# Reading substitutions in a nanobody against an alpha/beta hydrolase

The target is an alpha/beta hydrolase from Alteromonadales, possibly a single domain of a larger protein.

Target sequence: MVPPYARKDVQIEARPSTENSPEIFGKADLFLSFIENELIPFIENKYSINDNRVLSGFSAGGSFVLYTIVTKPELFNGYFAFSPAAWYDNSIVVQNFKNGLTELSGKPLFLYLSIGGNENEIITGSFKGLLSAIESNAPVNFYYAHHYSENVGHSENPYYSVPKALLAYYEFREKYNTYQPSQVM

The site centres on a strand rich in aromatic residues, F142 to Y148, with nearby strand residues F110 and Y112 and loop residue E150. Helical stretches contribute L131 and E135 in one place, and K164, A168, E171, F172 and K175 in another.

The binder is a 125-residue nanobody. Both chains are numbered sequentially, without an antibody numbering scheme.

Starting binder: QVQLQESGGGLVQAGGSLRLSCAASGGTISSYSMGWFRQAPGKEREFVAASSGLTGSTYYADSVRGRFTISRDNAKNTVYLEMNSLKPEDTAVYYCAASEIYYSYPSFPGLYDFWGQGTQVTVSS

Computed backbone of the complex, before any changes:
Amino acid sequence: MVPPYARKDVQIEARPSTENSPEIFGKADLFLSFIENELIPFIENKYSINDNRVLSGFSAGGSFVLYTIVTKPELFNGYFAFSPAAWYDNSIVVQNFKNGLTELSGKPLFLYLSIGGNENEIITGSFKGLLSAIESNAPVNFYYAHHYSENVGHSENPYYSVPKALLAYYEFREKYNTYQPSQVM
Amino acid sequence: QVQLQESGGGLVQAGGSLRLSCAASGGTISSYSMGWFRQAPGKEREFVAASSGLTGSTYYADSVRGRFTISRDNAKNTVYLEMNSLKPEDTAVYYCAASEIYYSYPSFPGLYDFWGQGTQVTVSS
Repeated sequence: MVPPYARKDVQIEARPSTENSPEIFGKADLFLSFIENELIPFIENKYSINDNRVLSGFSAGGSFVLYTIVTKPELFNGYFAFSPAAWYDNSIVVQNFKNGLTELSGKPLFLYLSIGGNENEIITGSFKGLLSAIESNAPVNFYYAHHYSENVGHSENPYYSVPKALLAYYEFREKYNTYQPSQVM
Repeated sequence: QVQLQESGGGLVQAGGSLRLSCAASGGTISSYSMGWFRQAPGKEREFVAASSGLTGSTYYADSVRGRFTISRDNAKNTVYLEMNSLKPEDTAVYYCAASEIYYSYPSFPGLYDFWGQGTQVTVSS
């Protein structure tokens, strides 16, 4: 039996995210357009940066990462989704991600996925659905890593995940030569 | 910390079979990514096989596909490598490796945090 307080705390946090998740998904194309057309050019114009861009997100933000990698995969080099809110609306996020994977082509892509072992069955169920979608539909140049963080809850999972996601991403870059010699990470 | 111990190596005639075992202690490996690597004298350590604990997916190097099988017994906290149709080229020290993280590119030794000490396999002509 899951401890009531652990489930209640995760449920309360997910409820605000769930209510915002439909709104976020309904505006995902507008937010992505802002990132592509305004934010990235502004940062590139103001700072001396390399082209090694990573998009990461937690919970509802993790679902936005999944939307982005199958919609505008060219915008980022690495994609990190922590405890993604993929269960929403009868797992429509999972189905859209699955369908989007079949349309991918072009450069190598990298996705890092993680889930806490103490998260509720709805969240862990949709996470397994994402893994199944990758294994059935992802093209040969789609690379990924995933981590099941035993004894870790929803709120804690991003802290556990970020260092591991960065290490996995750097190993991917080393193997598939996505690093350019004239650029610094 | 997970500790890994290989066993089952030895001398075998070409065409023969061996089964290697990798017993884990200090932690449960049922959700871990498990790999087998090998290193012949004067060569770099090379990938042999990997298994995902979470999804059950398996991966094999082209040189062993169809001859070697990786499997698990979670009740014994153990991973196996069943090697059939052995060739002299399979002669090497075989290492078991583990990672908490599953990688779709499991062939790089740097992806694995825990390693056994290795077991010698020698295949005679």

Initially, the binder's CDR2 loop meets target L131, E135 and H146, while CDR3 runs along the strand and reaches the helix bearing K164 and K175. Every structure here is computed, and every binding outcome is a prediction from a modelled interface rather than a measurement. Each mutant is made from, and compared with, the best design so far, called the baseline.

## S to D at position 31, S to G at position 52

Introducing these substitutions leaves predicted affinity about unchanged. Binder S31 in CDR1 only grazes target E150, and S52 in CDR2 only grazes H146. Neither replacement makes a lasting contact. Binder L54 also loses its contact with H146, and S57 its hydrogen bond to E135, apparently at little net cost. The baseline stays.

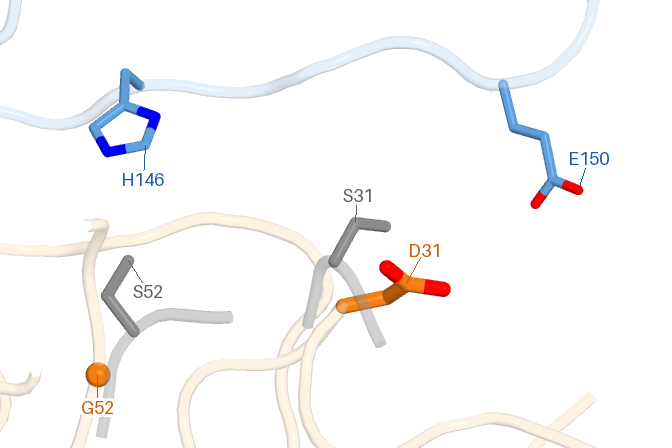
Binder S to D at position 31 and S to G at position 52 near target H146 and E150, with old side chains gray, new ones orange and target residues blue. Dashes in these pictures mark polar contacts in a single prediction; only those that persist from model to model count as bonds in the text.

## F to W at position 108

In this mutant, the predicted bond with the target is about as strong as in the baseline. F108 in CDR3 rests against target K175, and the larger tryptophan reaches E171 as well. The wider contact brings no evident benefit, so phenylalanine stays.

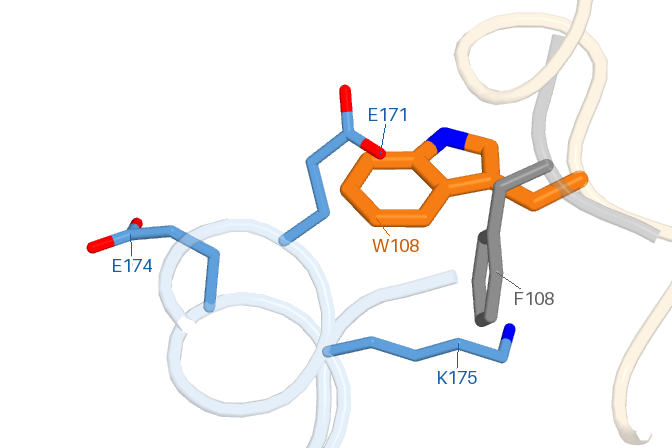
Binder F to W at position 108, with target E171, E174 and K175.

## S to T at position 31, Y to F at position 102

Relative to the baseline, this pair makes the predicted interaction stronger. Threonine adds a methyl group and settles against target Y148, where serine only brushed E150. In CDR3, F102 drops tyrosine's hydroxyl but keeps its ring against target Y144 and H146, along with the backbone hydrogen bond to H146. Both changes plausibly suit an aromatic surface, although their contributions cannot be separated. Both enter the baseline.

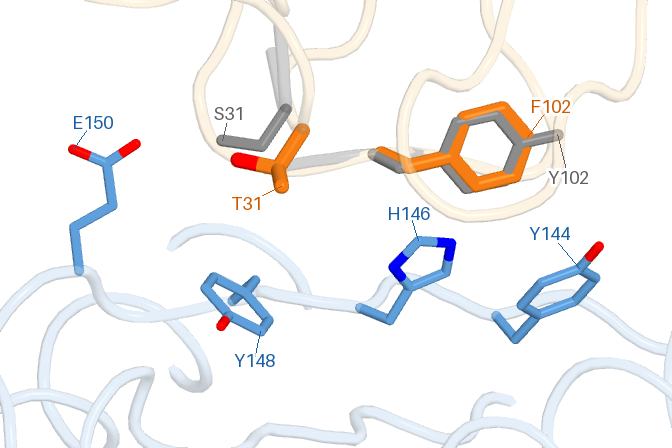
Binder S to T at position 31 and Y to F at position 102, with target Y144, H146, Y148 and E150.

## I to F at position 101

The predicted effect of this substitution on binding is strongly detrimental. Binder I101 lies against target H147 and K164, bridging strand and helix. With phenylalanine, the nanobody cannot be placed reliably, so the new contacts are unknown. A rigid ring may be too bulky for this space. I101 stays.

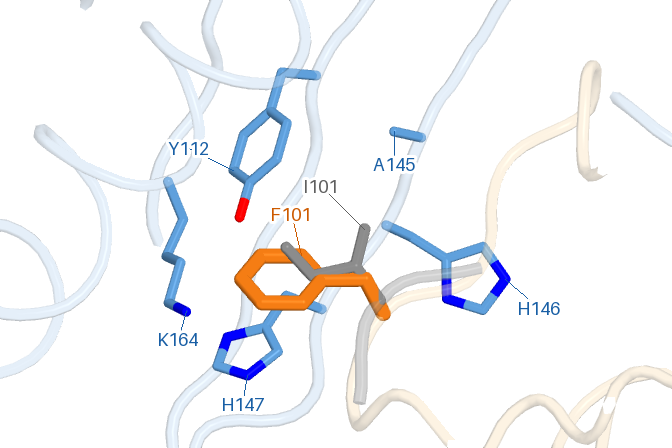
Binder I to F at position 101, with target Y112, A145, H146, H147 and K164.

## I to G at position 101, S to G at position 104

The model predicts greatly impaired binding for this pair and finds no dependable arrangement of the complex. Glycine removes the side chain that meets target H147 and K164. It also replaces S104, which nestles against target Y144 and hydrogen-bonds to its backbone through both backbone and side chain. Lost packing and a floppier CDR3 could each contribute. Neither substitution is kept.

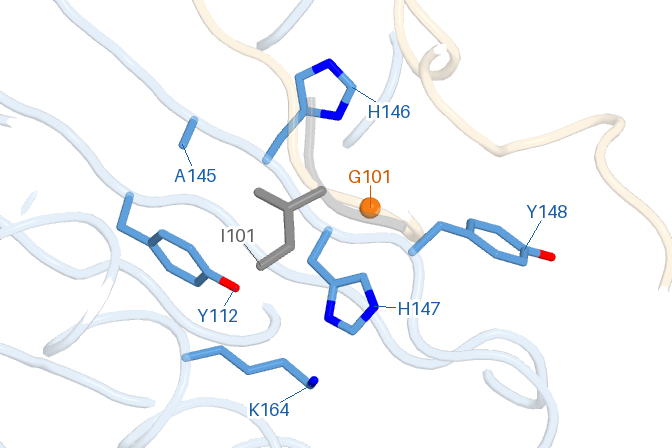
Binder I to G at position 101, laid onto the earlier design's pose, with target Y112, A145, H146, H147, Y148 and K164.

## E to D at position 100, Y to E at position 103

Introducing these substitutions sharply decreases predicted affinity and leaves the binder's placement uncertain. In the baseline, binder E100 hydrogen-bonds to target H147, and Y103 covers the small, nonpolar A145 and A168. Aspartate shortens the reach of the first, while glutamate puts a charge where the ring was. Burying that charge is a plausible cost, but it is not tested alone. The baseline stays.

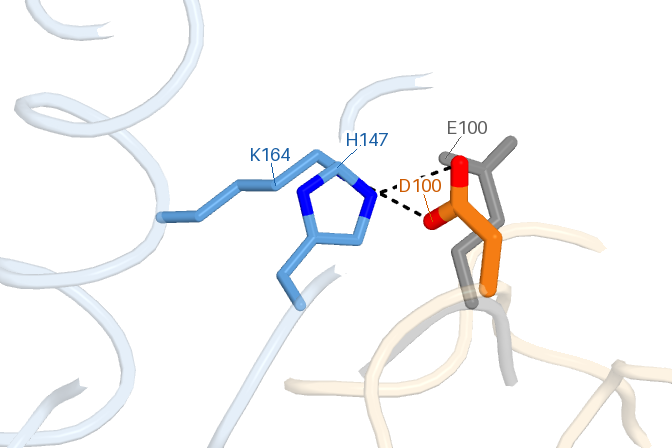
Binder E to D at position 100, with target H147 and K164.

## F to I at position 108

In this mutant, the modelled bond with the target is about as strong as in the baseline. Isoleucine keeps phenylalanine's contact with target K175 and adds E171, as tryptophan does. This position seems to accept varied hydrophobic shapes, with no need for a ring. F108 remains.

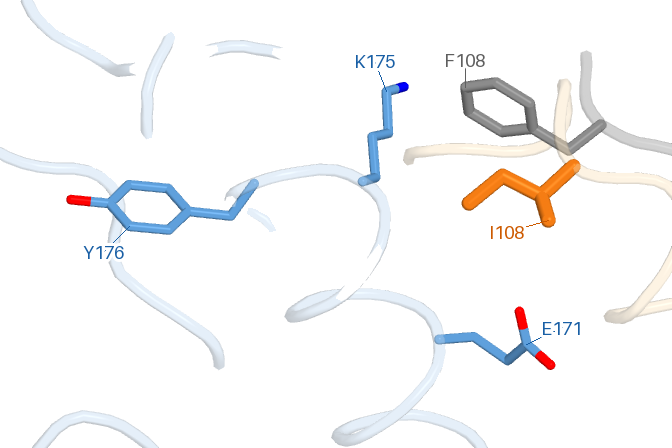
Binder F to I at position 108, with target E171, K175 and Y176.

## L to V at position 111

Relative to the baseline, this substitution makes the predicted interaction stronger. L111 in CDR3 leans on target E171, whereas the shorter valine makes no persistent target contact. Meanwhile, binder Y103 gains a hydrogen bond to E171. Withdrawing a nonpolar side chain may free the glutamate for a more suitable partner. V111 joins the baseline.

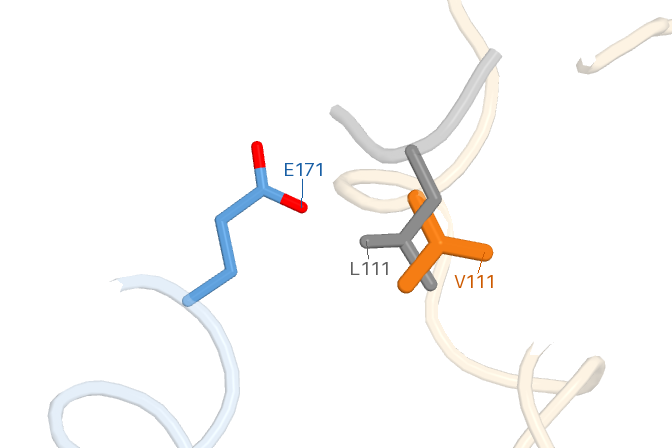
Binder L to V at position 111, with target E171.

## F to Q at position 102, S to I at position 104

The predicted effect of this pair is strongly detrimental, and no trustworthy model of the complex emerges. Both binder positions pair with the target strand, at H146 and Y144 respectively. Glutamine gives up the ring that lies against those residues, while isoleucine replaces serine's hydrogen-bonding hydroxyl with branched bulk. Either could disturb the pairing, and neither is kept.

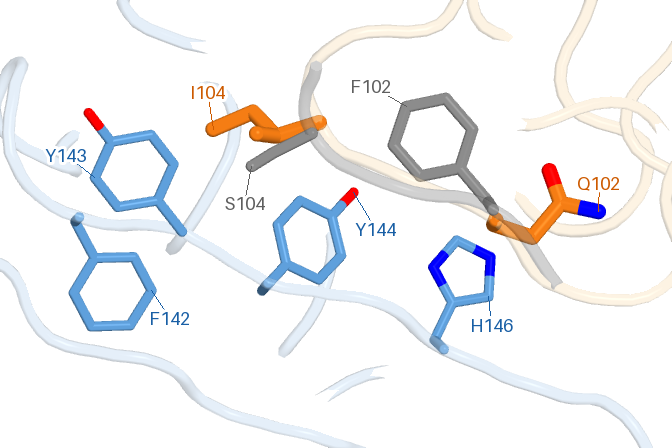
Binder F to Q at position 102 and S to I at position 104, with target F142, Y143, Y144 and H146.

## F to G at position 102, G to N at position 110

The model predicts much poorer binding for this pair. G102 retains the backbone hydrogen bond to target H146 but loses the packing against Y144 and H146. Binder N110 just reaches E171, where glycine made no stable contact.

Elsewhere, binder T31 leaves Y148, and the hydrogen bonds from T55 to E135 and Y103 to E171 disappear. Binder Y105 gains contact with target F110 and a hydrogen bond to the A168 backbone, apparently without compensating. Backbone pairing alone seems insufficient, though N110 may share the blame. The baseline stays.

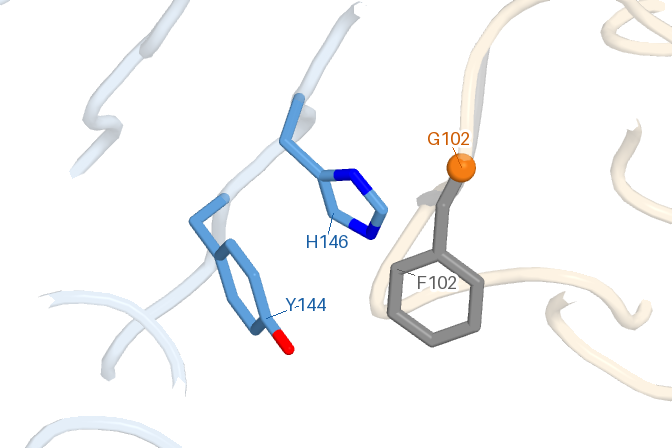
Binder F to G at position 102, with target Y144 and H146.

## T to S at position 31, F to Y at position 102

Introducing these reversions greatly decreases predicted affinity. The contacts do not explain it: Y102 keeps phenylalanine's interactions with target Y144 and H146, while S31 still meets Y148 and even adds a hydrogen bond to E150. The outcome again supports T31 and F102 as a pair, and both remain.

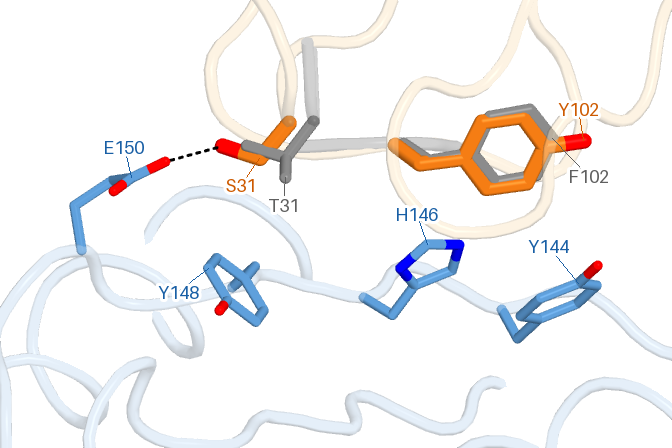
Binder T to S at position 31 and F to Y at position 102, with target Y144, H146, Y148 and E150.

## L to I at position 54, Y to F at position 105

In this mutant, the predicted bond with the target is about as strong as in the baseline. In CDR2, I54 keeps leucine's contacts with target H146 and Y148 but loses F127 and L131. In CDR3, F105 stays against Y143 and trades K175 for E171 and F172. Binder Y103 now rests against E171 without hydrogen-bonding to it. The changes may offset each other or each matter little. Neither is carried forward.

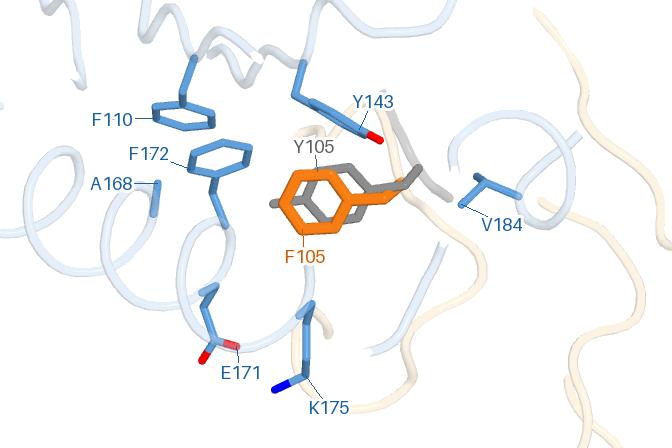
Binder Y to F at position 105, with target F110, Y143, A168, E171, F172, K175 and V184.

## T to M at position 31

Relative to the baseline, this substitution makes the predicted interaction far weaker. Methionine still meets target Y148, but binder L54 no longer does, and Y103 loses its hydrogen bond to E171. Binder Y105 shifts from K175 toward target F110, F172 and the A168 backbone. The longer side chain may unsettle how the loops sit. T31 stays.

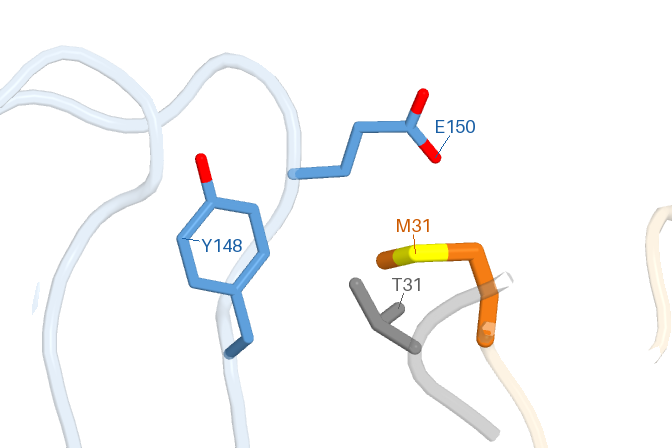
Binder T to M at position 31, with target Y148 and E150.

## E to D at position 100, F to R at position 102

The predicted effect of this pair is strongly detrimental. D100 keeps glutamate's salt bridge to target K164, and also touches and hydrogen-bonds to H147. R102 keeps its interactions with H146 but loses Y144. Binder T55 and Y103 lose their hydrogen bonds to E135 and E171, and Y105 leaves K175. The missing ring is the likelier cause, although aspartate is not tested alone. The baseline stays.

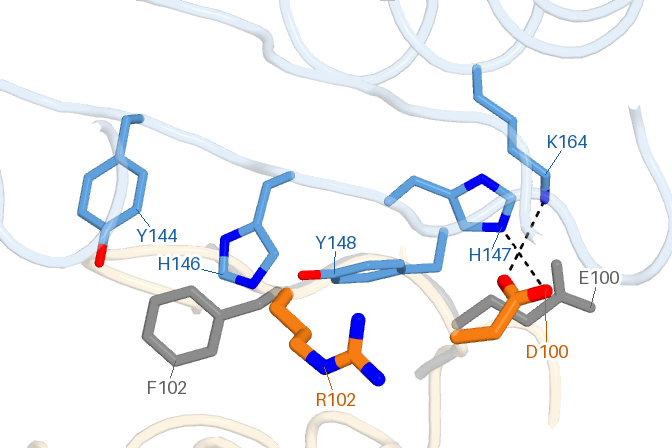
Binder E to D at position 100 and F to R at position 102, with target Y144, H146, H147, Y148 and K164.

## S to D at position 52, Y to F at position 105

The model predicts improved binding for this pair. Where serine only skimmed target H146, D52 hydrogen-bonds to it, despite sitting near the similarly charged E135. F105 keeps tyrosine's contacts with Y143 and K175 and adds E171 and F172. Binder T55 loses its packing against E135, and Y103 exchanges its hydrogen bond to E171 for packing, so that bond appears dispensable.

F105 brings no net gain alongside I54, which hints at a role for D52, but the different partners prevent assigning credit. Both substitutions enter the baseline.

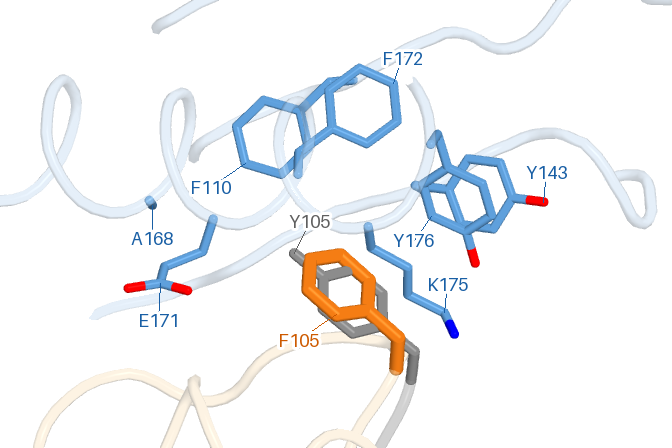
Binder Y to F at position 105, with target F110, Y143, A168, E171, F172, K175 and Y176.

## T to K at position 31

Introducing this substitution greatly decreases predicted affinity. Lysine keeps contact with target Y148 but forms no salt bridge with nearby E150. Binder L54 leaves Y148, as it does with methionine, and E100 loses its hydrogen bond to H147. Length may be the problem common to both replacements. T31 stays.

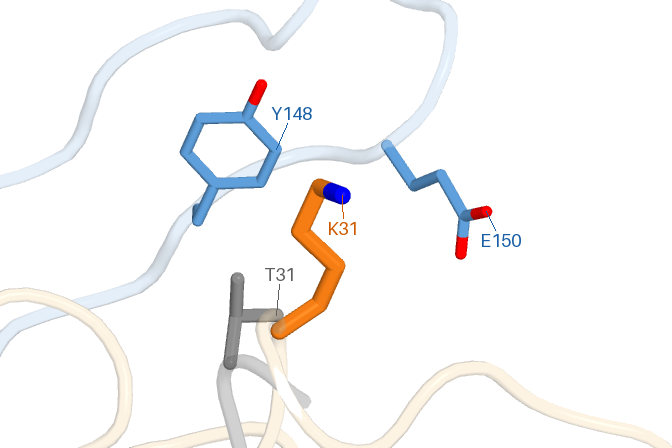
Binder T to K at position 31, with target Y148 and E150.

## The best design

The best design carries S to T at position 31, S to D at position 52, Y to F at positions 102 and 105, and L to V at position 111. Its predicted binding is far better than that of the starting nanobody, and its interface is modelled with confidence.

Final binder: QVQLQESGGGLVQAGGSLRLSCAASGGTISTYSMGWFRQAPGKEREFVAASDGLTGSTYYADSVRGRFTISRDNAKNTVYLEMNSLKPEDTAVYYCAASEIFYSFPSFPGVYDFWGQGTQVTVSS

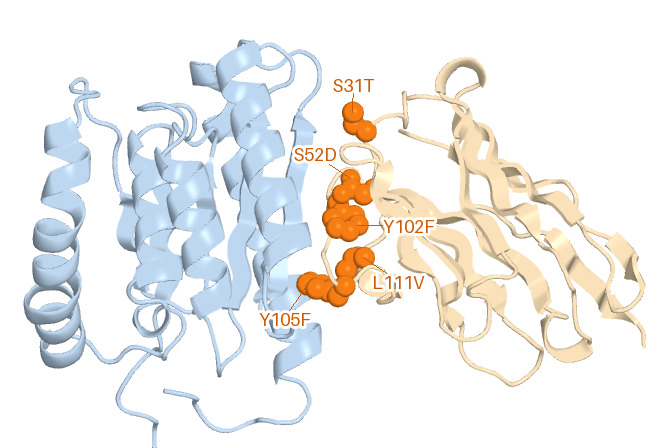
The whole final complex, with the target pale blue, the binder pale orange and side chains that differ from the start shown as orange spheres.

## What this target wants from a binder

The predictions favor a CDR3 that pairs with the target strand, through binder F102 at H146 and the small, polar S104 at Y144. Around that pairing, they favor an acidic residue at position 100 facing target K164, isoleucine at 101 against H147 and K164, and a ring at 103 over A145 and A168. Position 105 accommodates an aromatic side chain near target Y143 and F172. Position 108 accepts several hydrophobic residues, while 111 does better with valine than with leucine beside E171.

Outside CDR3, the favored design has compact threonine at position 31 against target Y148, L54 against H146 and Y148, and hydrogen bonds from D52 to H146 and from T55 and S57 to E135.

The clearest things to avoid are long side chains at position 31 and a bulky ring at 101. Paired substitutions also caution against removing the ring at 102 or 103, or replacing S104. Extra contacts alone are a poor guide, since the modelled gains come from small changes that leave the strand pairing intact.